# Side-chain changes in a nanobody designed against an acyl carrier protein

The target was an acyl carrier protein from a Bacteroidales bacterium, and the binder was a 125-residue nanobody.

Target sequence: MPLELTSQLMNIDDFITRIEEEFDDLTPGTLKPESIFREVFEWNSINALILIAMVKTEYDVAINAEDIASSKTVADIYRIIEERVS

Starting nanobody: DVQLVESGGGLVQPGGSLRLSCAASGRDFSDLDMGWFRQAPGKAREFVVAIDWDGNTHDAVSLEGRFTISRDNAKNTVYLQINSLRPEDTAVYYCASIAPDDDDDDDDGVLKLYWGQGTLVTVSS

Predicted starting complex, target first:
């Protein structure tokens, strides 16, 4: 599929790829939008630090640990990012 | 607020070692989780290593244990020991901390990420 406007803006598959790249202990291709985040990783302050930094560098969006704590699935976190991208 | 100031960067030869420091202020340091990230020219900032308030460490597996974090709570300082330096380690190294937002009516005790200004490490022969 050649370049399309929507694929250049944002999509959740790119977000998932970046998560799998950033968290080395994940097996690539296993994370899905409906994956429950806390079942996939041990959620702790270090993992929050890593994720918040990745989102800031990739999307120029600030999220905090409470945004993550209030989210259940990977898609929930992505929705927050989508809402805040400028 | 948390203020972070990195130091110790410089020019080193491949195979050498370097220790970076990060002085923290503004909060009780013994409650802070701390991390090191780096950004090479033209690349995204990437995670290197982190240490929690309790002293447990987590490092990026791809860096093969060449990066060691430690903390000295008496000096409000974290350190990054970098061994067996390679040219691809050339980057600006950033200290980061995650801590509760200042509770001046932010409503929820939300954790925030704080960054230092960075210190440049150049590995070249």
């Amino acid at each position: 599929m050649p370049l399309e406007l929507t694929s250049q803006l944002m999509n959740i598959d790119d977000f998932i790829t970046r998560i799998e790249e950033e968290f080395d202990d994940l097996t690539p291709g296993t994370l899905k939008p409906e994956s429950i985040f806390r079942e996939v990783f041990e959620w702790n302050s270090i993992n929050a630090l890593i994720l918040i930094a990745m989102v800031k560098t990739e999307y120029d969006v600030a999220i905090n640990a409470e945004d993550i704590a209030s989210s259940k699935t990977v898609a929930d976190i992505y929705r927050i990012i989508e809402e805040r991208v400028s | 607020d948390v203020q972070l100031v990195e130091s110790g960067g410089g020019l080193v030869q491949p195979g050498g070692s370097l220790r970076l420091s990060c002085a923290a202020s503004g909060r009780d340091f013994s409650d802070l989780d701390m991390g090191w990230f780096r950004q090479a020219p033209g690349k995204a900032r990437e995670f290197v290593v982190a240490i929690d308030w309790d002293g447990n460490t987590h490092d990026a597996v791809s860096l093969e244990g060449r990066f060691t974090i430690s903390r000295d709570n008496a000096k409000n300082t974290v350190y990054l020991q970098i061994n067996s330096l390679r040219p691809e380690d050339t980057a600006v190294y950033y200290c980061a901390s995650i801590a509760p937002d200042d509770d001046d009516d932010d409503d929820d005790g939300v954790l925030k990420l704080y960054w230092g200004q960075g210190t440049l490490v150049t590995v070249s022969s």

The site centered on the target's helical stretch from Ser45 to Glu58, which displays the hydrophobic side chains of Ile46, Leu49, Ile50, Ile52 and Ala53. An acidic loop carrying Asp24 and Asp25 lay alongside. The nanobody met this surface with its three CDR loops and several framework residues, numbered here sequentially rather than by an antibody scheme.

All structures and effects on binding are a model's predictions, plausible but unmeasured.

## D108K

D108K, in CDR3, was predicted to be neutral. The binder's Asp108 had lain against the target's Glu66, pairing two negative charges. Lysine removed that pairing but found no stable partner, suggesting that the repulsion had cost little.

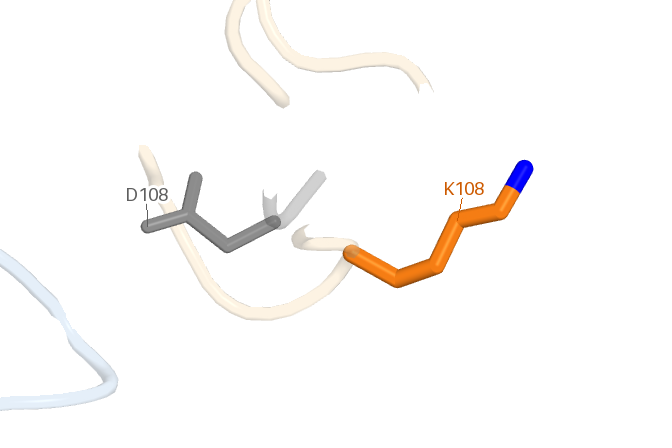
D108K, with the old binder overlaid on the new pose, the old side chain gray and the new one orange; target residues, blue in these close-ups, are too distant to appear. Throughout, dashed lines are the polar contacts of just the one model drawn; some don't hold up in repeat predictions, and the text doesn't count them.

## L113R

Predicted affinity was lower with L113R. The binder's Leu113, in CDR3, had packed against the target's Ile52 and Ala53, and with arginine the model could not place the nanobody reliably. A long, charged side chain probably suited this nonpolar patch poorly.

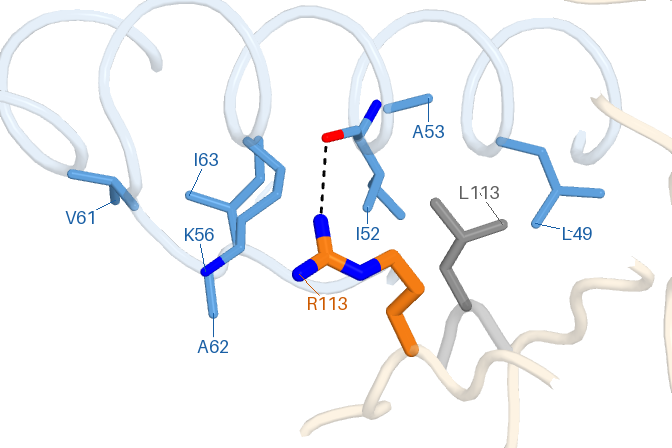
L113R with nearby target residues, including Ile52, Ala53 and Lys56.

## L113F

L113F was also predicted to be deleterious. Phenylalanine kept the position hydrophobic, yet the binding orientation became uncertain. Its rigid ring may not have fitted where leucine met the target's Ile52 and Ala53.

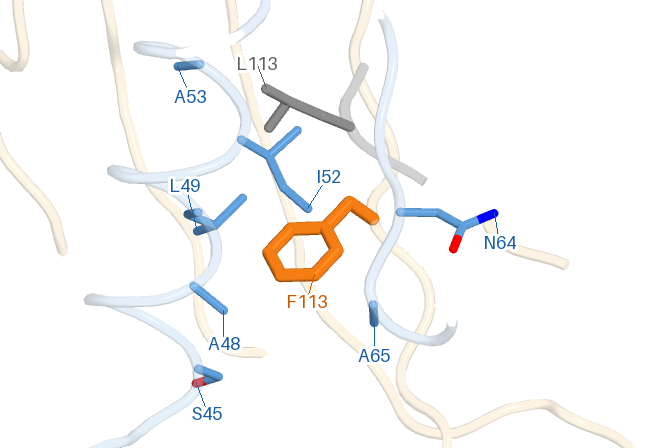
L113F with nearby target residues, including Leu49, Ile52 and Ala53.

## G35T

G35T, in CDR1, lowered predicted affinity. The binder's Gly35 had only grazed the target's Leu49, and threonine left no well-defined complex. The absence of a side chain may have been what made room for Leu49.

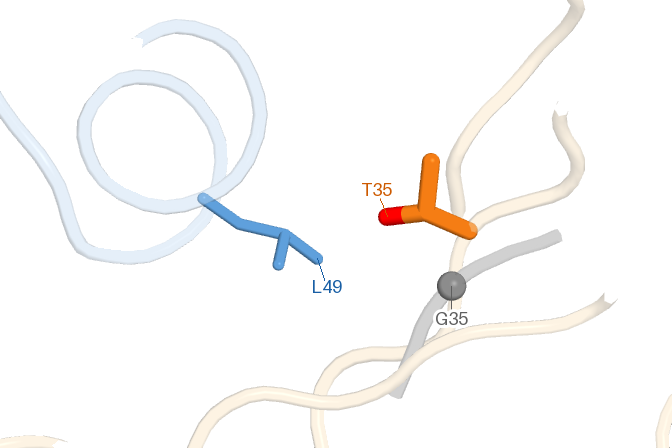
G35T beside the target's Leu49.

## D52L

The CDR2 change D52L was predicted to be deleterious. The binder's Asp52 had rested against the target's Ile46, apparently a natural partner for leucine, but the variant had no dependable pose. Aspartate's polarity may have helped shape the loop.

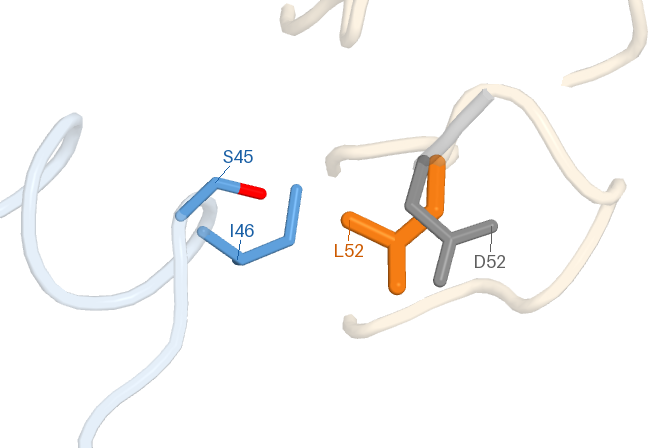
D52L overlaid on the earlier design's pose, with the target's Ser45 and Ile46.

## M34F

Predicted affinity was essentially unchanged by M34F. Methionine and phenylalanine alike only brushed the target's Leu49, so this CDR1 side chain probably contributed little to the interface.

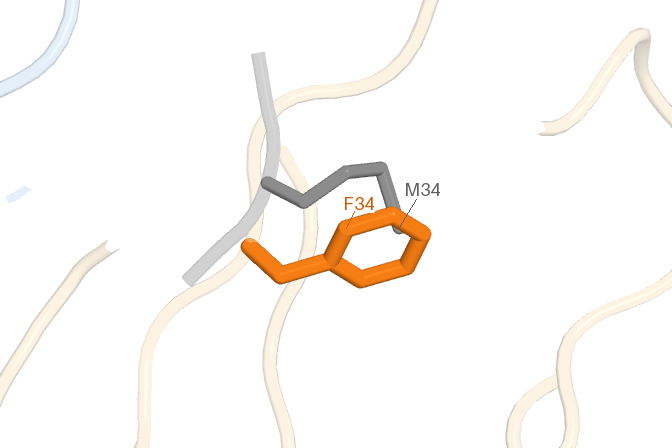
M34F, with no target residue near enough to be drawn.

## D52I

With D52I, predicted affinity was lower. Isoleucine, like leucine, gave an uncertain complex in place of the contact between the binder's Asp52 and the target's Ile46. A hydrophobic neighbor was apparently not reason enough to remove this polar residue.

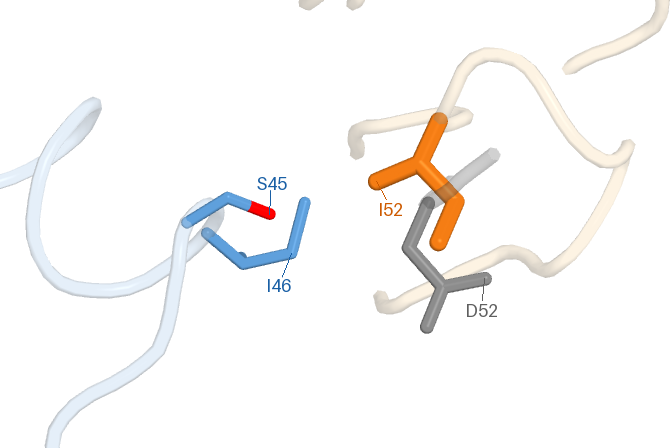
D52I near the target's Ser45 and Ile46.

## D33S

D33S, in CDR1, was predicted to be beneficial. The binder's Asp33 had hydrogen-bonded to the target's Ser45; serine kept that bond and also packed against Ser45. Elsewhere, the binder's Leu113 gained contact with the target's Lys56. A small, uncharged hydroxyl group may have allowed a closer fit while sparing the cost of burying a charge. This variant became the best design so far.

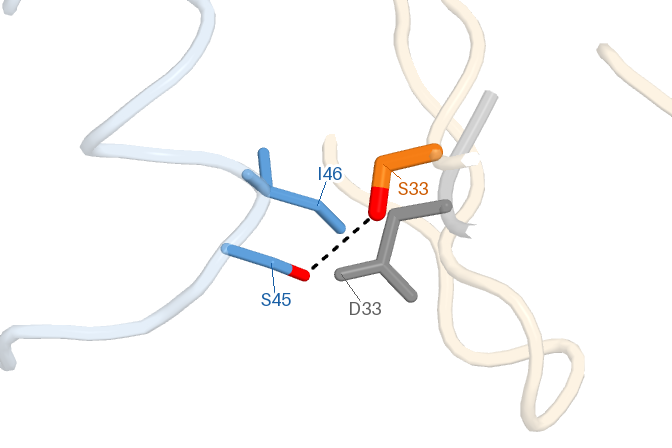
D33S near the target's Ser45 and Ile46.

## G109P

Added to the D33S design, G109P was predicted to be neutral. Glycine in this CDR3 position had skimmed the target's Ala65, whereas proline made no lasting contact. The binder's Leu113 and Trp115 also lost contact with the target's Lys56 and Thr57, respectively, at no evident cost. The change was not kept.

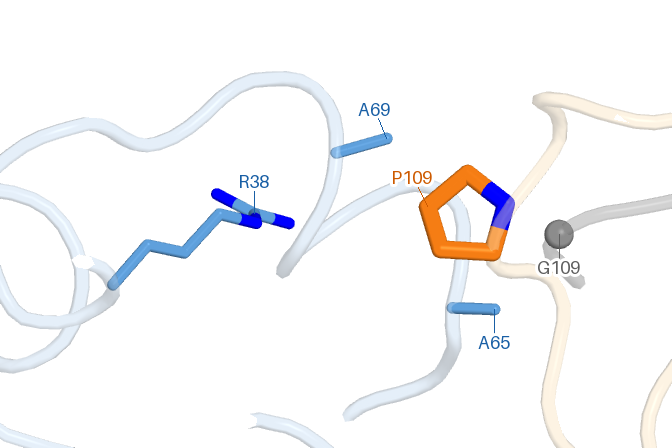
G109P, with the old binder overlaid on the new pose, and the target's Arg38, Ala65 and Ala69.

## L113I

Predicted affinity was far lower with L113I. The binder's Leu113 had been touching the target's Ile52, Ala53 and Lys56, but isoleucine gave no reliable arrangement. These two side chains are isomers, with isoleucine branching nearer the backbone, so shape appeared to matter here.

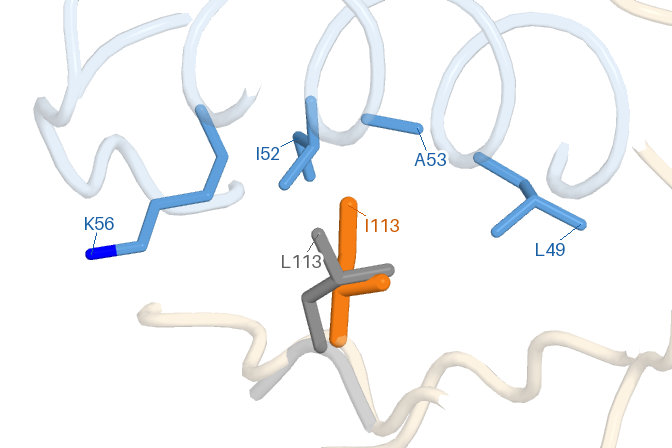
L113I overlaid on the earlier design's pose, with the target's Leu49, Ile52, Ala53 and Lys56.

## G35Y

G35Y was predicted to be strongly deleterious. Tyrosine put a large ring where glycine had just reached the target's Leu49, and the model could not settle on a complex. Together with threonine, it suggested that this position had little room for a side chain.

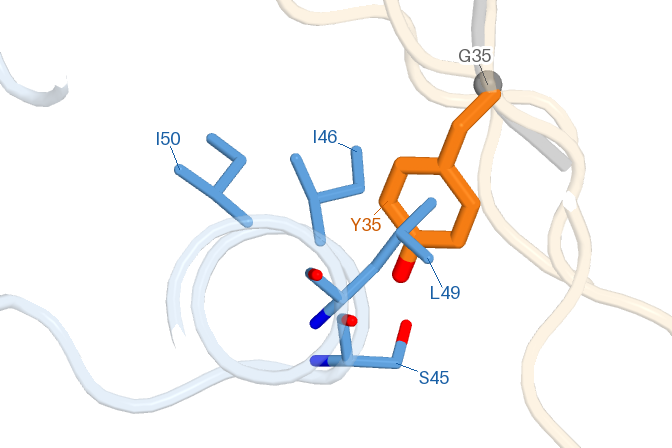
G35Y overlaid on the earlier design's pose, with the target's Ser45, Ile46, Leu49 and Ile50.

## L113M

L113M sharply lowered predicted affinity. Methionine is hydrophobic and close to leucine in size, yet the nanobody's placement was again uncertain. Charged, aromatic, β-branched and unbranched replacements had all fared worse, implying that the target's Ile52 and Ala53 favored leucine's particular shape.

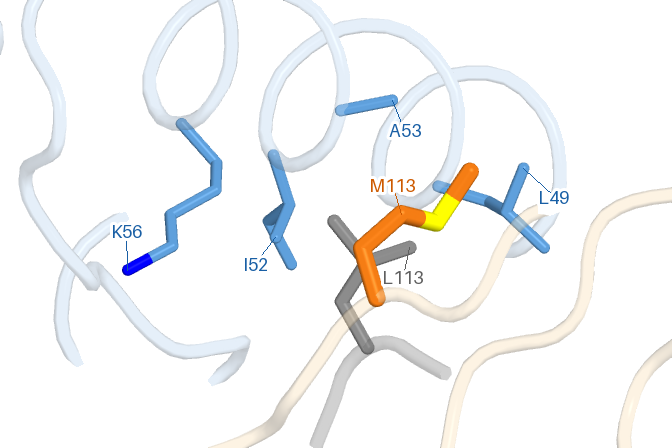
L113M near the target's Leu49, Ile52, Ala53 and Lys56.

## D104N

D104N made no appreciable difference to predicted affinity. Neither aspartate nor asparagine held a contact with the target, so the charge at this CDR3 position seemed unimportant. Asp104 stayed.

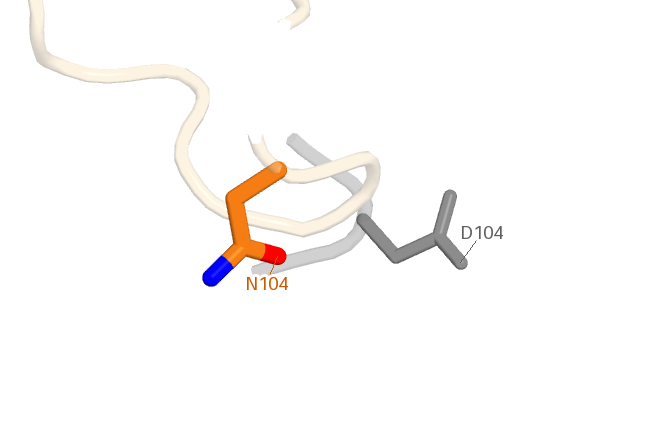
D104N, with the old binder overlaid on the new pose and no target residue within drawing range.

## H58K

Predicted affinity was much higher with H58K, in CDR2. The binder's His58 had packed only against the target's Ile46. Lysine kept that contact, extended the packing to Ile50, hydrogen-bonded to Asn47 and formed a salt bridge with Asp25. Elsewhere, the binder's Val61 gained contact with the target's Asp25, while the binder's Arg45 lost the target's Thr57.

Lysine probably suited this boundary because its hydrocarbon chain could lie along the isoleucines while its charged tip reached the acidic loop. D33S+H58K became the best design so far.

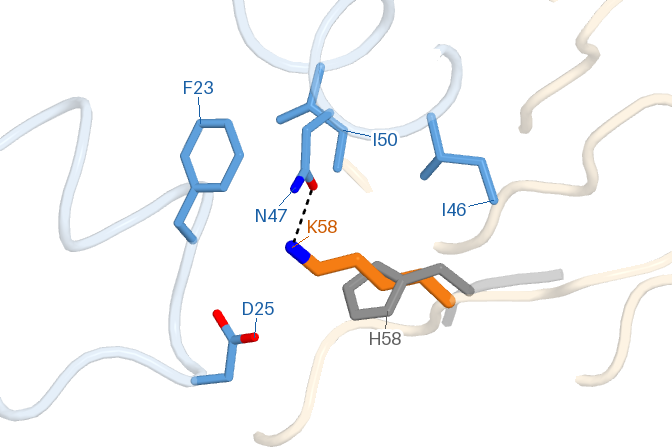
H58K among the target's Phe23, Asp25, Ile46, Asn47 and Ile50.

## D108Q

D108Q was predicted to be neutral and was not retained. In the best design so far, the binder's Asp108 only grazed the target's Asn64, and glutamine had no steady partner. Negative, positive and uncharged residues had thus behaved much alike at this position.

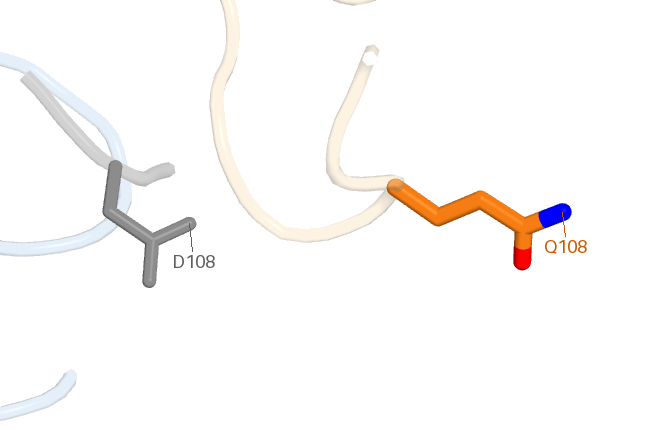
D108Q, with the old binder overlaid on the new pose and no target residue close enough to show.

## I98L

The CDR3 change I98L was predicted to be beneficial. The binder's Ile98 had packed against the target's Leu49 and Ile52; leucine kept both and added Ala48. The binder's Ser33 and Arg45 also regained packing against the target's Ser45 and Thr57, respectively. Moving the branch point outward probably fitted the side chain better to the helix. The change was carried forward, giving D33S+H58K+I98L.

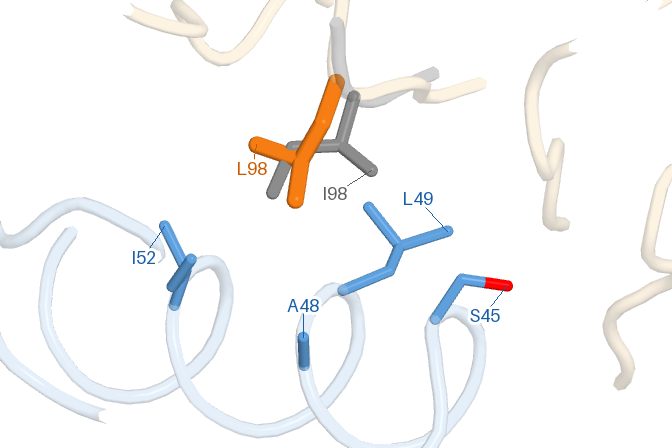
I98L near the target's Ser45, Ala48, Leu49 and Ile52.

## K58V

K58V lowered predicted affinity, so lysine was kept. Valine still packed against the target's Ile46 but lost the Asp25 salt bridge, the Asn47 hydrogen bond and the Ile50 contact. Like histidine, it presumably lacked lysine's combination of reach and positive charge.

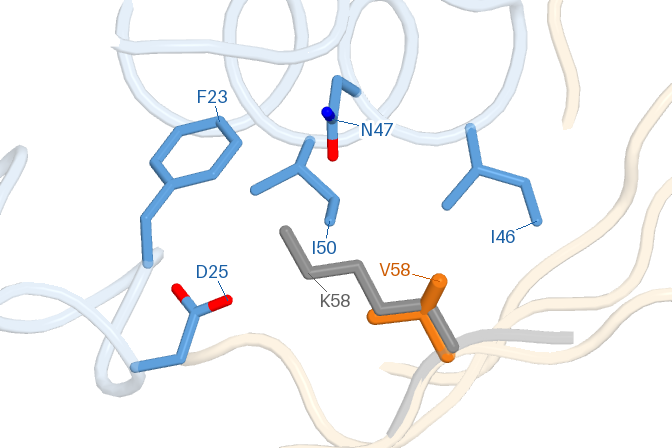
K58V among the target's Phe23, Asp25, Ile46, Asn47 and Ile50.

## The final design

The best design overall was D33S+H58K+I98L, with a confidently modelled interface and much higher predicted affinity than the starting nanobody.

Final sequence: DVQLVESGGGLVQPGGSLRLSCAASGRDFSDLSMGWFRQAPGKAREFVVAIDWDGNTKDAVSLEGRFTISRDNAKNTVYLQINSLRPEDTAVYYCASLAPDDDDDDDDGVLKLYWGQGTLVTVSS

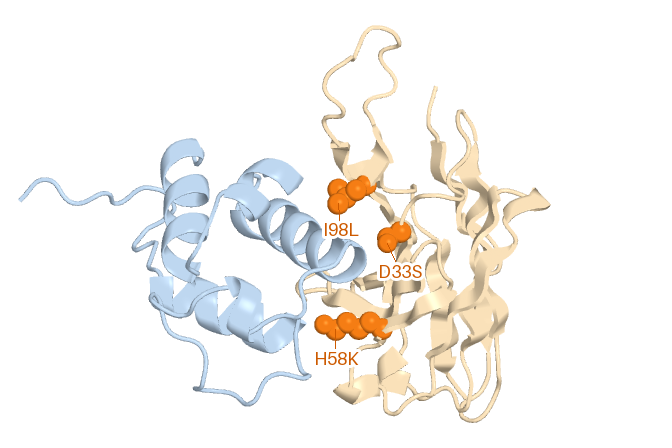
The final complex, with the target pale blue, the binder pale orange and the side chains changed from the start as orange spheres.

## What this target wants from a binder

The predictions favored closely fitted hydrophobic side chains along the target's helix: the binder's Leu98 against Ala48, Leu49 and Ile52, and its Leu113 against Ile52, Ala53 and Lys56. Framework residues Phe37, Phe47 and Trp115 completed this surface, though they were never varied.

At the polar edges, the predictions favored a small hydrogen-bonding residue, Ser33, opposite the target's Ser45, and a long cation, Lys58, crossing the target's Ile46 and Ile50 to reach Asn47 and Asp25. The binder's Val61 and Ser62 added backbone hydrogen bonds with the target's Asp24.

On the binder, the predictions argued against adding bulk at Gly35, putting aliphatic residues in place of Asp52, replacing Leu113 even conservatively, or shortening Lys58 to valine. Changes at positions 34, 104, 108 and 109, which made little lasting contact with the target, offered no predicted gain.